The binder, a nanobody, covered a largely hydrophobic surface of an SCP2 domain-containing protein from Actinomycetes, where helices and a neighbouring strand presented alanine, methionine, leucine and phenylalanine alongside basic side chains.

Target sequence: MASLEQCRAAAEQLAARLRGDPATDKEPPDPDLIAAARVDRTLSCRLTDLGGFLSARLRDGALENITARAGEPPNPRADIRLAMTGDDLLRLADGSLALAAAMASGRVRVNASFKDLLRLRTLL

Starting nanobody: QVQLQESGGGLVQAGGSLRLSCAASGRTSGIYATGWFRKAPGKEREFVAAINWSVGVIYYADSVKGRFAFSRDNAKNTVYLQMNSLKPEDTAVYYCVALVLYEDSSGKYKMDDYWGQGTQVTVSS

Here is the predicted structure of the unmutated complex.
Amino acid sequence: MASLEQCRAAAEQLAARLRGDPATDKEPPDPDLIAAARVDRTLSCRLTDLGGFLSARLRDGALENITARAGEPPNPRADIRLAMTGDDLLRLADGSLALAAAMASGRVRVNASFKDLLRLRTLL
Amino acid sequence: QVQLQESGGGLVQAGGSLRLSCAASGRTSGIYATGWFRKAPGKEREFVAAINWSVGVIYYADSVKGRFAFSRDNAKNTVYLQMNSLKPEDTAVYYCVALVLYEDSSGKYKMDDYWGQGTQVTVSS
């Protein structure tokens, strides 16, 4: 069973991988469908087996300011709200679970606006 | 692949109502979210309403809250947009859009967006 600190460290690992991947040929969202402006979104991730959550900020594809706390995410709610087990977060971080596959299977639930889901497409 | 067919557009006087439909066909099992955008001349495409099927939540743009109602008929793979209290500012081509998660031939999951051809809504003053 993952600990809250292990989950925080895993999220830092994921953040580092996002930063190390900026030069790839990812297809960006169509600018006509989503404003081409810089994206700045708050994130929360409920760790459904641990009674805690992570908070972070997504800015221009980078995941920043990762914190971990016990309890439930506070109000106001984050723009992008994820739920998963701590163990699945660790699997995302070590690459044994791909985010898109986890979304398709329901292992990771993503509560976000349609526009924010389109933005997330570029990270998959 | 997924195909989307919009219907229900037309000409209506201000204060009136229309109901748009969007029927999905093809590989619909991977649809993750379905929604409506609109495009008016001289403006960027604007989000109107959508459902996130993963969590079952419906979202509305602030400009349409209280006037538009999103609904669904899952047996028909169809979503609807009931548009009430229409204003000239609602005049646009309305597009249905679906976000689809699918597994490619190499076993990698991808997410792509699929769009209908659009249906014209014109609100006269």

Nothing was measured at the bench; all structures and effects on binding were computed. Every substitution was made in the nanobody, on the best design so far, called the parent. Numbering is sequential along each chain and follows no antibody scheme.

## Trial 1: Met111

Engagement of the target was predicted to wane sharply with Met111 to Asp, in CDR3. Methionine had rested against target Arg121 and Leu124, whereas the variant could not be placed reliably. A short, charged side chain probably could not replace that nonpolar packing, even beside an arginine.

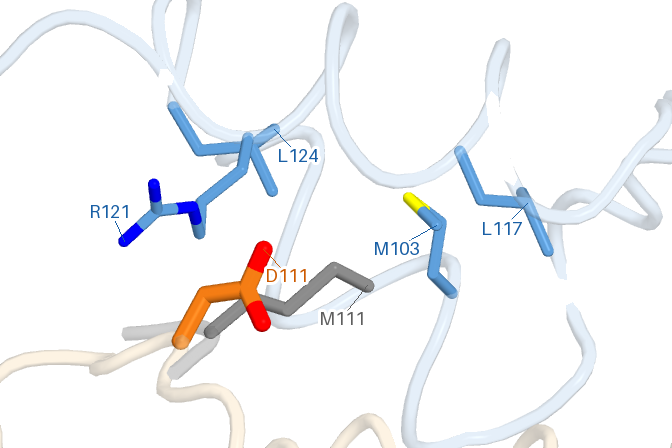
Met111 (gray) to Asp (orange), overlaid on the parent's pose, with target Met103, Leu117, Arg121 and Leu124 (blue). These views use one predicted model apiece and draw its polar contacts as dashes; the text follows the consensus of the predictions, so the two can differ.

## Trial 2: CDR2 and CDR3

The complex bearing Asn52 to Ser, Tyr59 to Met, Leu99 to Ile and Leu101 to Met was predicted to be about as tight as the parent's. CDR2 lost hydrogen bonds to target Val110, Asn111 and Ala112, while both CDR3 replacements kept their hydrophobic partners. A new salt bridge from framework Arg45 to target Asp30 may have compensated. The parent was retained.

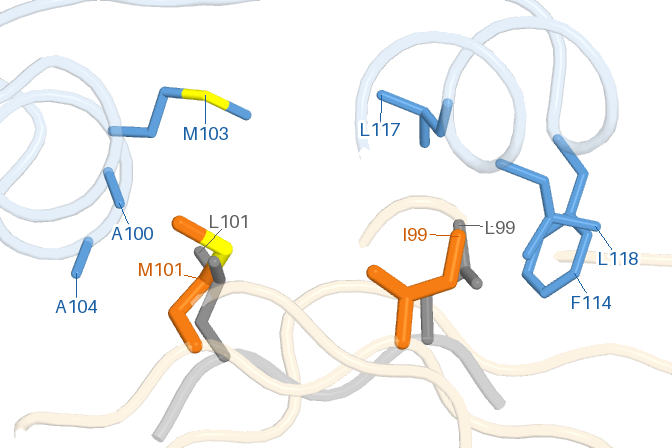
Leu99 to Ile and Leu101 to Met, with target Ala100, Met103, Ala104, Phe114, Leu117 and Leu118.

## Trial 3: Four loop positions

According to the structural model, Ser54 to Asp, Val55 to Met, Leu99 to Ser and Tyr109 to Trp together greatly decreased binding. No dependable arrangement emerged. Removing leucine from target Phe114, Leu117 and Leu118 was a plausible cause, but was not tested alone.

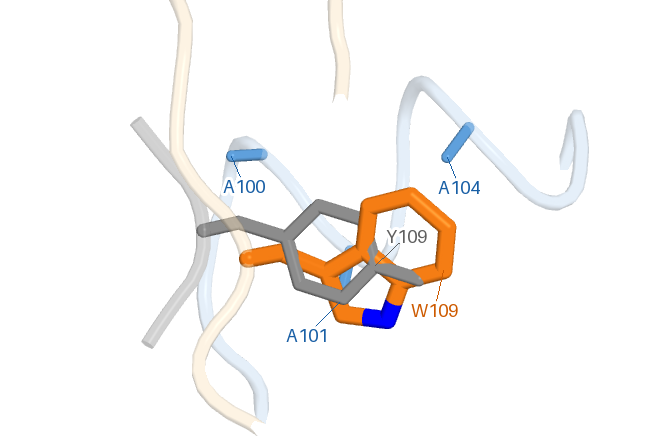
Tyr109 to Trp, with target Ala100, Ala101 and Ala104.

## Trial 4: Asp112

Predicted engagement persisted essentially unchanged with Asp112 to Gly. This CDR3 aspartate had only grazed target Arg121, so glycine apparently had little to lose. The substitution was not kept.

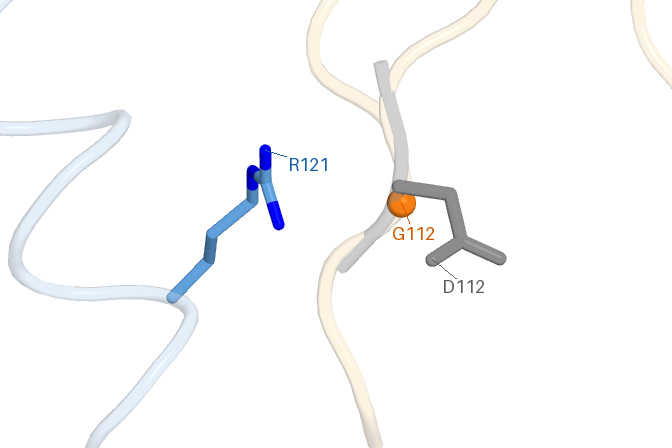
Asp112 to Gly, with target Arg121.

## Trial 5: Val55

The complex bearing Val55 to Ile was computed to be tighter. In CDR2, valine had touched Asn111 on the target strand; isoleucine also reached Arg109, suggesting that its extra carbon added useful packing. This variant became the parent.

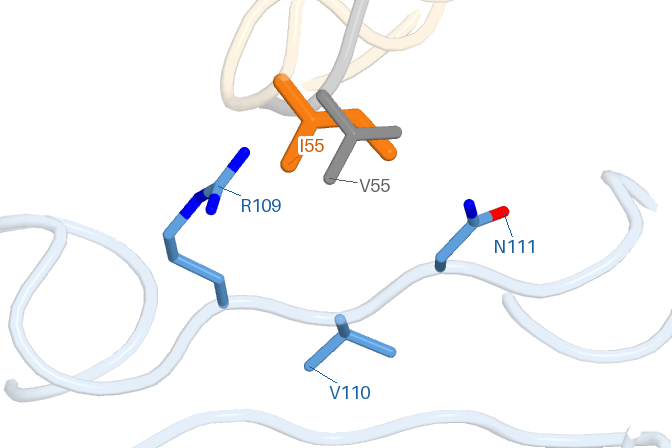
Val55 to Ile, with target Arg109, Val110 and Asn111.

## Trial 6: Leu101

In the model, Leu101 to Ser greatly decreased binding. The CDR3 leucine had covered Ala100, Met103 and Ala104 on a target helix. Serine offered a hydrogen bond to the Ala100 backbone instead, apparently a poor exchange for burying that nonpolar patch.

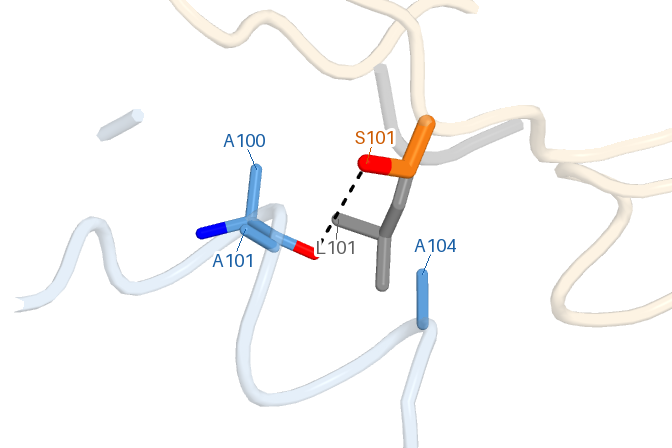
Leu101 to Ser, with the parent overlaid on the new pose and target Ala100, Ala101 and Ala104.

## Trial 7: Four contact positions

Predicted engagement waned with Ile55 to Pro, Tyr59 to Trp, Tyr109 to His and Asp113 to Glu. Proline lost contact with target Arg109, although tryptophan spread onto target Arg81, Asn111, Ala112 and Ser113. Histidine kept tyrosine's partners, and glutamate preserved the salt bridge to target Arg121. No single substitution could be blamed.

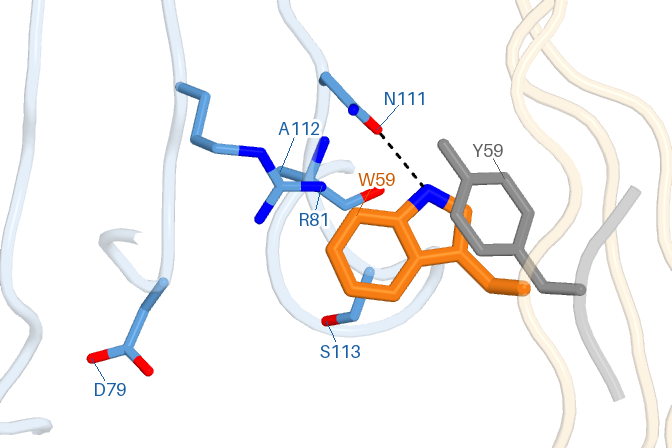
Tyr59 to Trp, with target Asp79, Arg81, Asn111, Ala112 and Ser113.

## Trial 8: Tyr109

The complex bearing Tyr109 to Lys, in CDR3, was expected to be looser. Lysine still lay against target Ala100 and Ala101, but a flexible, charged chain probably covered their methyl groups less well than a ring. Binder Ile55 also lost contact with target Arg109.

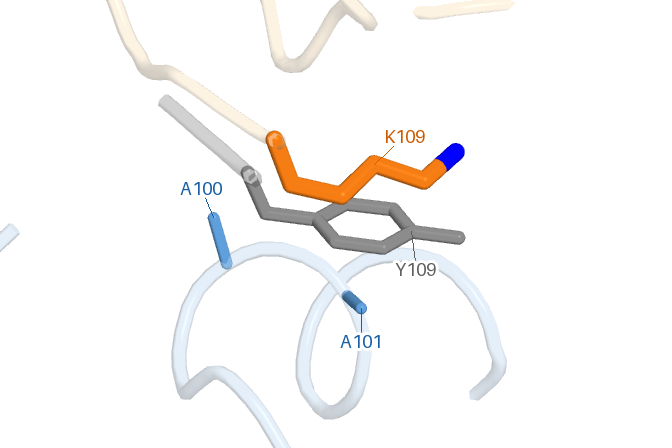
Tyr109 to Lys, with the parent overlaid on the new pose and target Ala100 and Ala101.

## Trial 9: All three loops

According to the model, Gly35 to Leu, Asn52 to His, Ile55 to Tyr and Tyr109 to Phe greatly decreased binding. The variant's placement was uncertain. In the parent, Gly35 had skirted target Phe114, while Asn52 and Ile55 met the target strand; enlarging all three may have caused crowding.

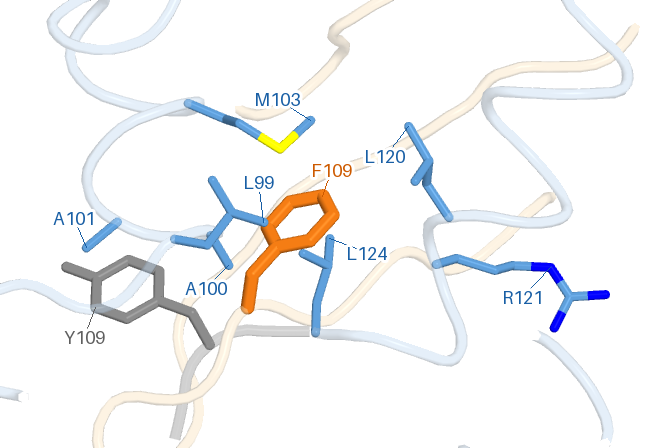
Tyr109 to Phe, overlaid on the parent's pose, with target residues including Ala100, Ala101 and Met103.

## Trial 10: Leu101

Predicted engagement intensified with Leu101 to Ile. Both isomers touched target Ala100, Met103 and Ala104, so the local contacts did not explain the gain. Branching nearer the backbone may have improved the fit, and elsewhere binder Trp115 newly met target Leu33. This variant became the parent.

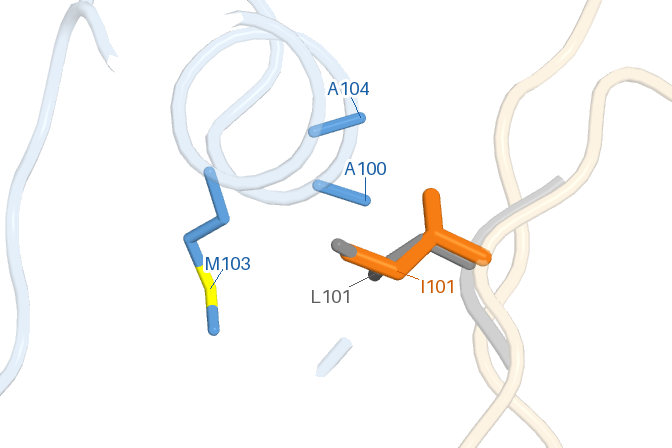
Leu101 to Ile, with the earlier binder overlaid on the new pose and target Ala100, Met103 and Ala104.

## Trial 11: Tyr32

The complex bearing Tyr32 to Ile was predicted to be far looser. The CDR1 tyrosine had spanned target Met103 and Leu117. Isoleucine only brushed Met103 and was presumably too short to fill the same space.

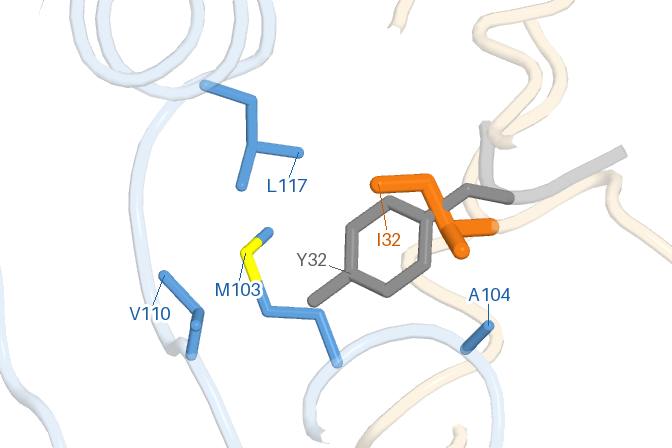
Tyr32 to Ile, with target Met103, Ala104, Val110 and Leu117.

## Trial 12: CDR1 and CDR3

In the model, Gly30 to Ser, Val100 to Ala, Tyr109 to Trp and Asp112 to Glu together increased binding. Binder positions 30 and 100 made no lasting contact before or after. Position 112 exchanged a salt bridge to target Lys26, present in this parent, for a glancing contact with Arg121. Tryptophan extended tyrosine's coverage of target Ala100 and Ala101 to Ala104. Its broader ring may have helped, though its contribution was not isolated. All four substitutions were carried forward.

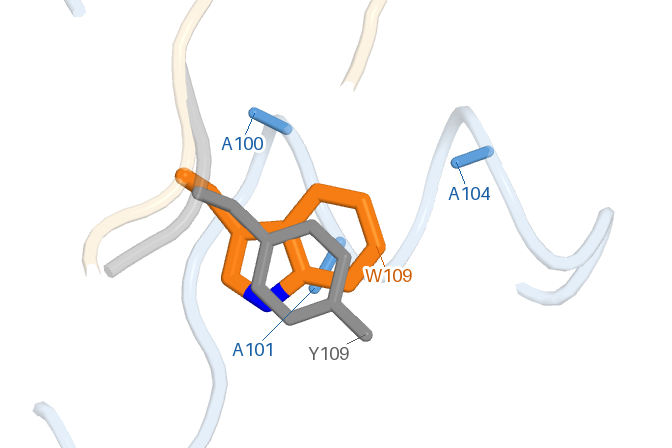
Tyr109 to Trp, with target Ala100, Ala101 and Ala104.

## Trial 13: Tyr32

Computed engagement waned steeply with Tyr32 to Phe. The ring still met target Met103 and Leu117, although binder Phe37 and Asp113 lost packing against target Leu118 and Arg121, respectively. The hydroxyl therefore seemed important. Tyr32 had hydrogen-bonded to the target Val110 backbone in trial 4, but that bond was not established in this parent, leaving the cause uncertain.

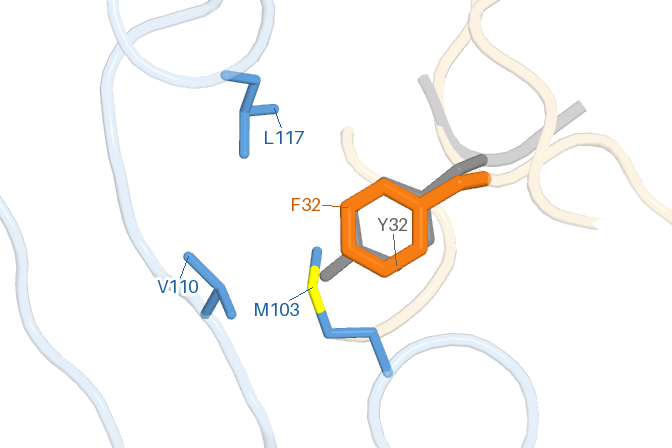
Tyr32 to Phe, with target Met103, Val110 and Leu117.

## Trial 14: Ile55

The complex bearing Ile55 to Trp was modelled as far looser. Tryptophan retained contact with target Arg109 and Asn111, but binder Tyr59 lost its hydrogen bond to the target Ala112 backbone, and binder Leu99 left target Leu118. The bulky ring may have displaced the wider interface.

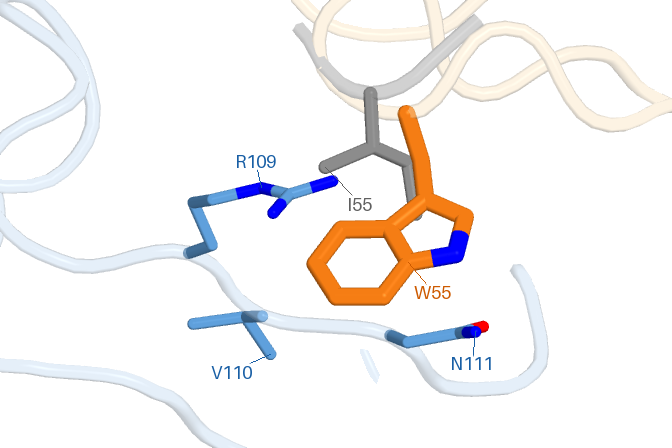
Ile55 to Trp, with target Arg109, Val110 and Asn111.

## Trial 15: Ile101

According to the model, Ile101 to Arg greatly decreased binding. Arginine kept target Ala100 and Met103 and reached target Leu99, but both it and binder Trp109 lost target Ala104. As with serine, a polar side chain seemed ill suited to this patch.

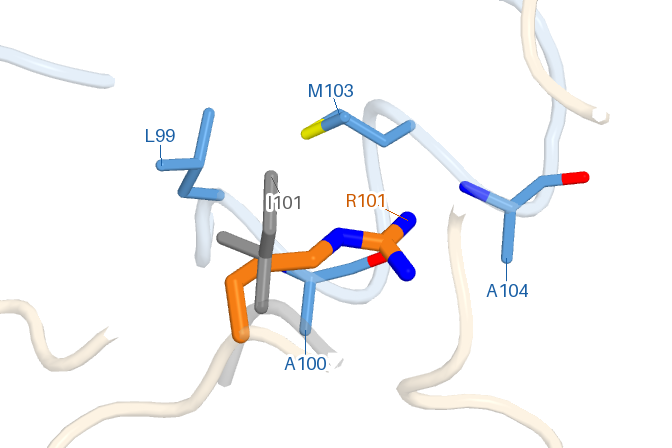
Ile101 to Arg, with the parent overlaid on the new pose and target Leu99, Ala100, Met103 and Ala104.

## Trial 16: Tyr59

Predicted engagement persisted at about the same level with Tyr59 to Ala. The CDR2 tyrosine's hydrogen bonds to target Asn111 and the Ala112 backbone disappeared, along with its packing. Such bonds may contribute little where water can replace them. The parent was retained.

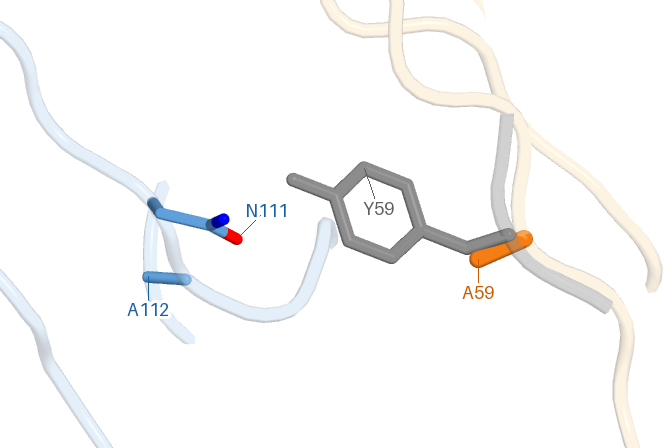
Tyr59 to Ala, with target Asn111 and Ala112.

## What the predictions favored

The best design came from trial 12 and was predicted to bind far better than the starting nanobody. It carried Gly30 to Ser, Val55 to Ile, Val100 to Ala, Leu101 to Ile, Tyr109 to Trp and Asp112 to Glu.

Final nanobody: QVQLQESGGGLVQAGGSLRLSCAASGRTSSIYATGWFRKAPGKEREFVAAINWSIGVIYYADSVKGRFAFSRDNAKNTVYLQMNSLKPEDTAVYYCVALAIYEDSSGKWKMEDYWGQGTQVTVSS

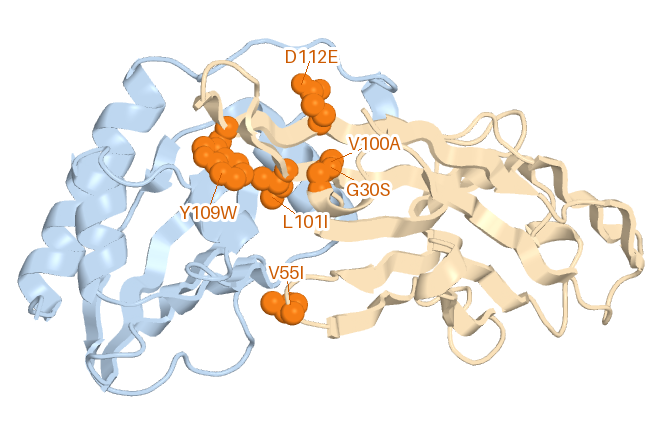
The final complex, with the target pale blue, the binder pale orange and substituted side chains as orange spheres.

The predictions favored close nonpolar coverage of the target helices, with isoleucine at binder position 101, a broad aromatic ring at 109, methionine at 111 and specifically tyrosine at 32. Against the strand, position 55 did best with isoleucine, between valine and tryptophan in size. Binder Ala33, Phe37, Phe47, Ala50 and Val97 surrounded target Phe114, binder Leu99 met target Leu117 and Leu118, and binder Asp113 paired with target Arg121, although none of these was varied alone.

Binder Tyr59 appeared dispensable despite its hydrogen bonds, and position 112 tolerated change. The predictions argued against polar or charged replacements on the hydrophobic contacts at 101, 109 and 111, excess bulk at 55, and the loss of even the hydroxyl at 32.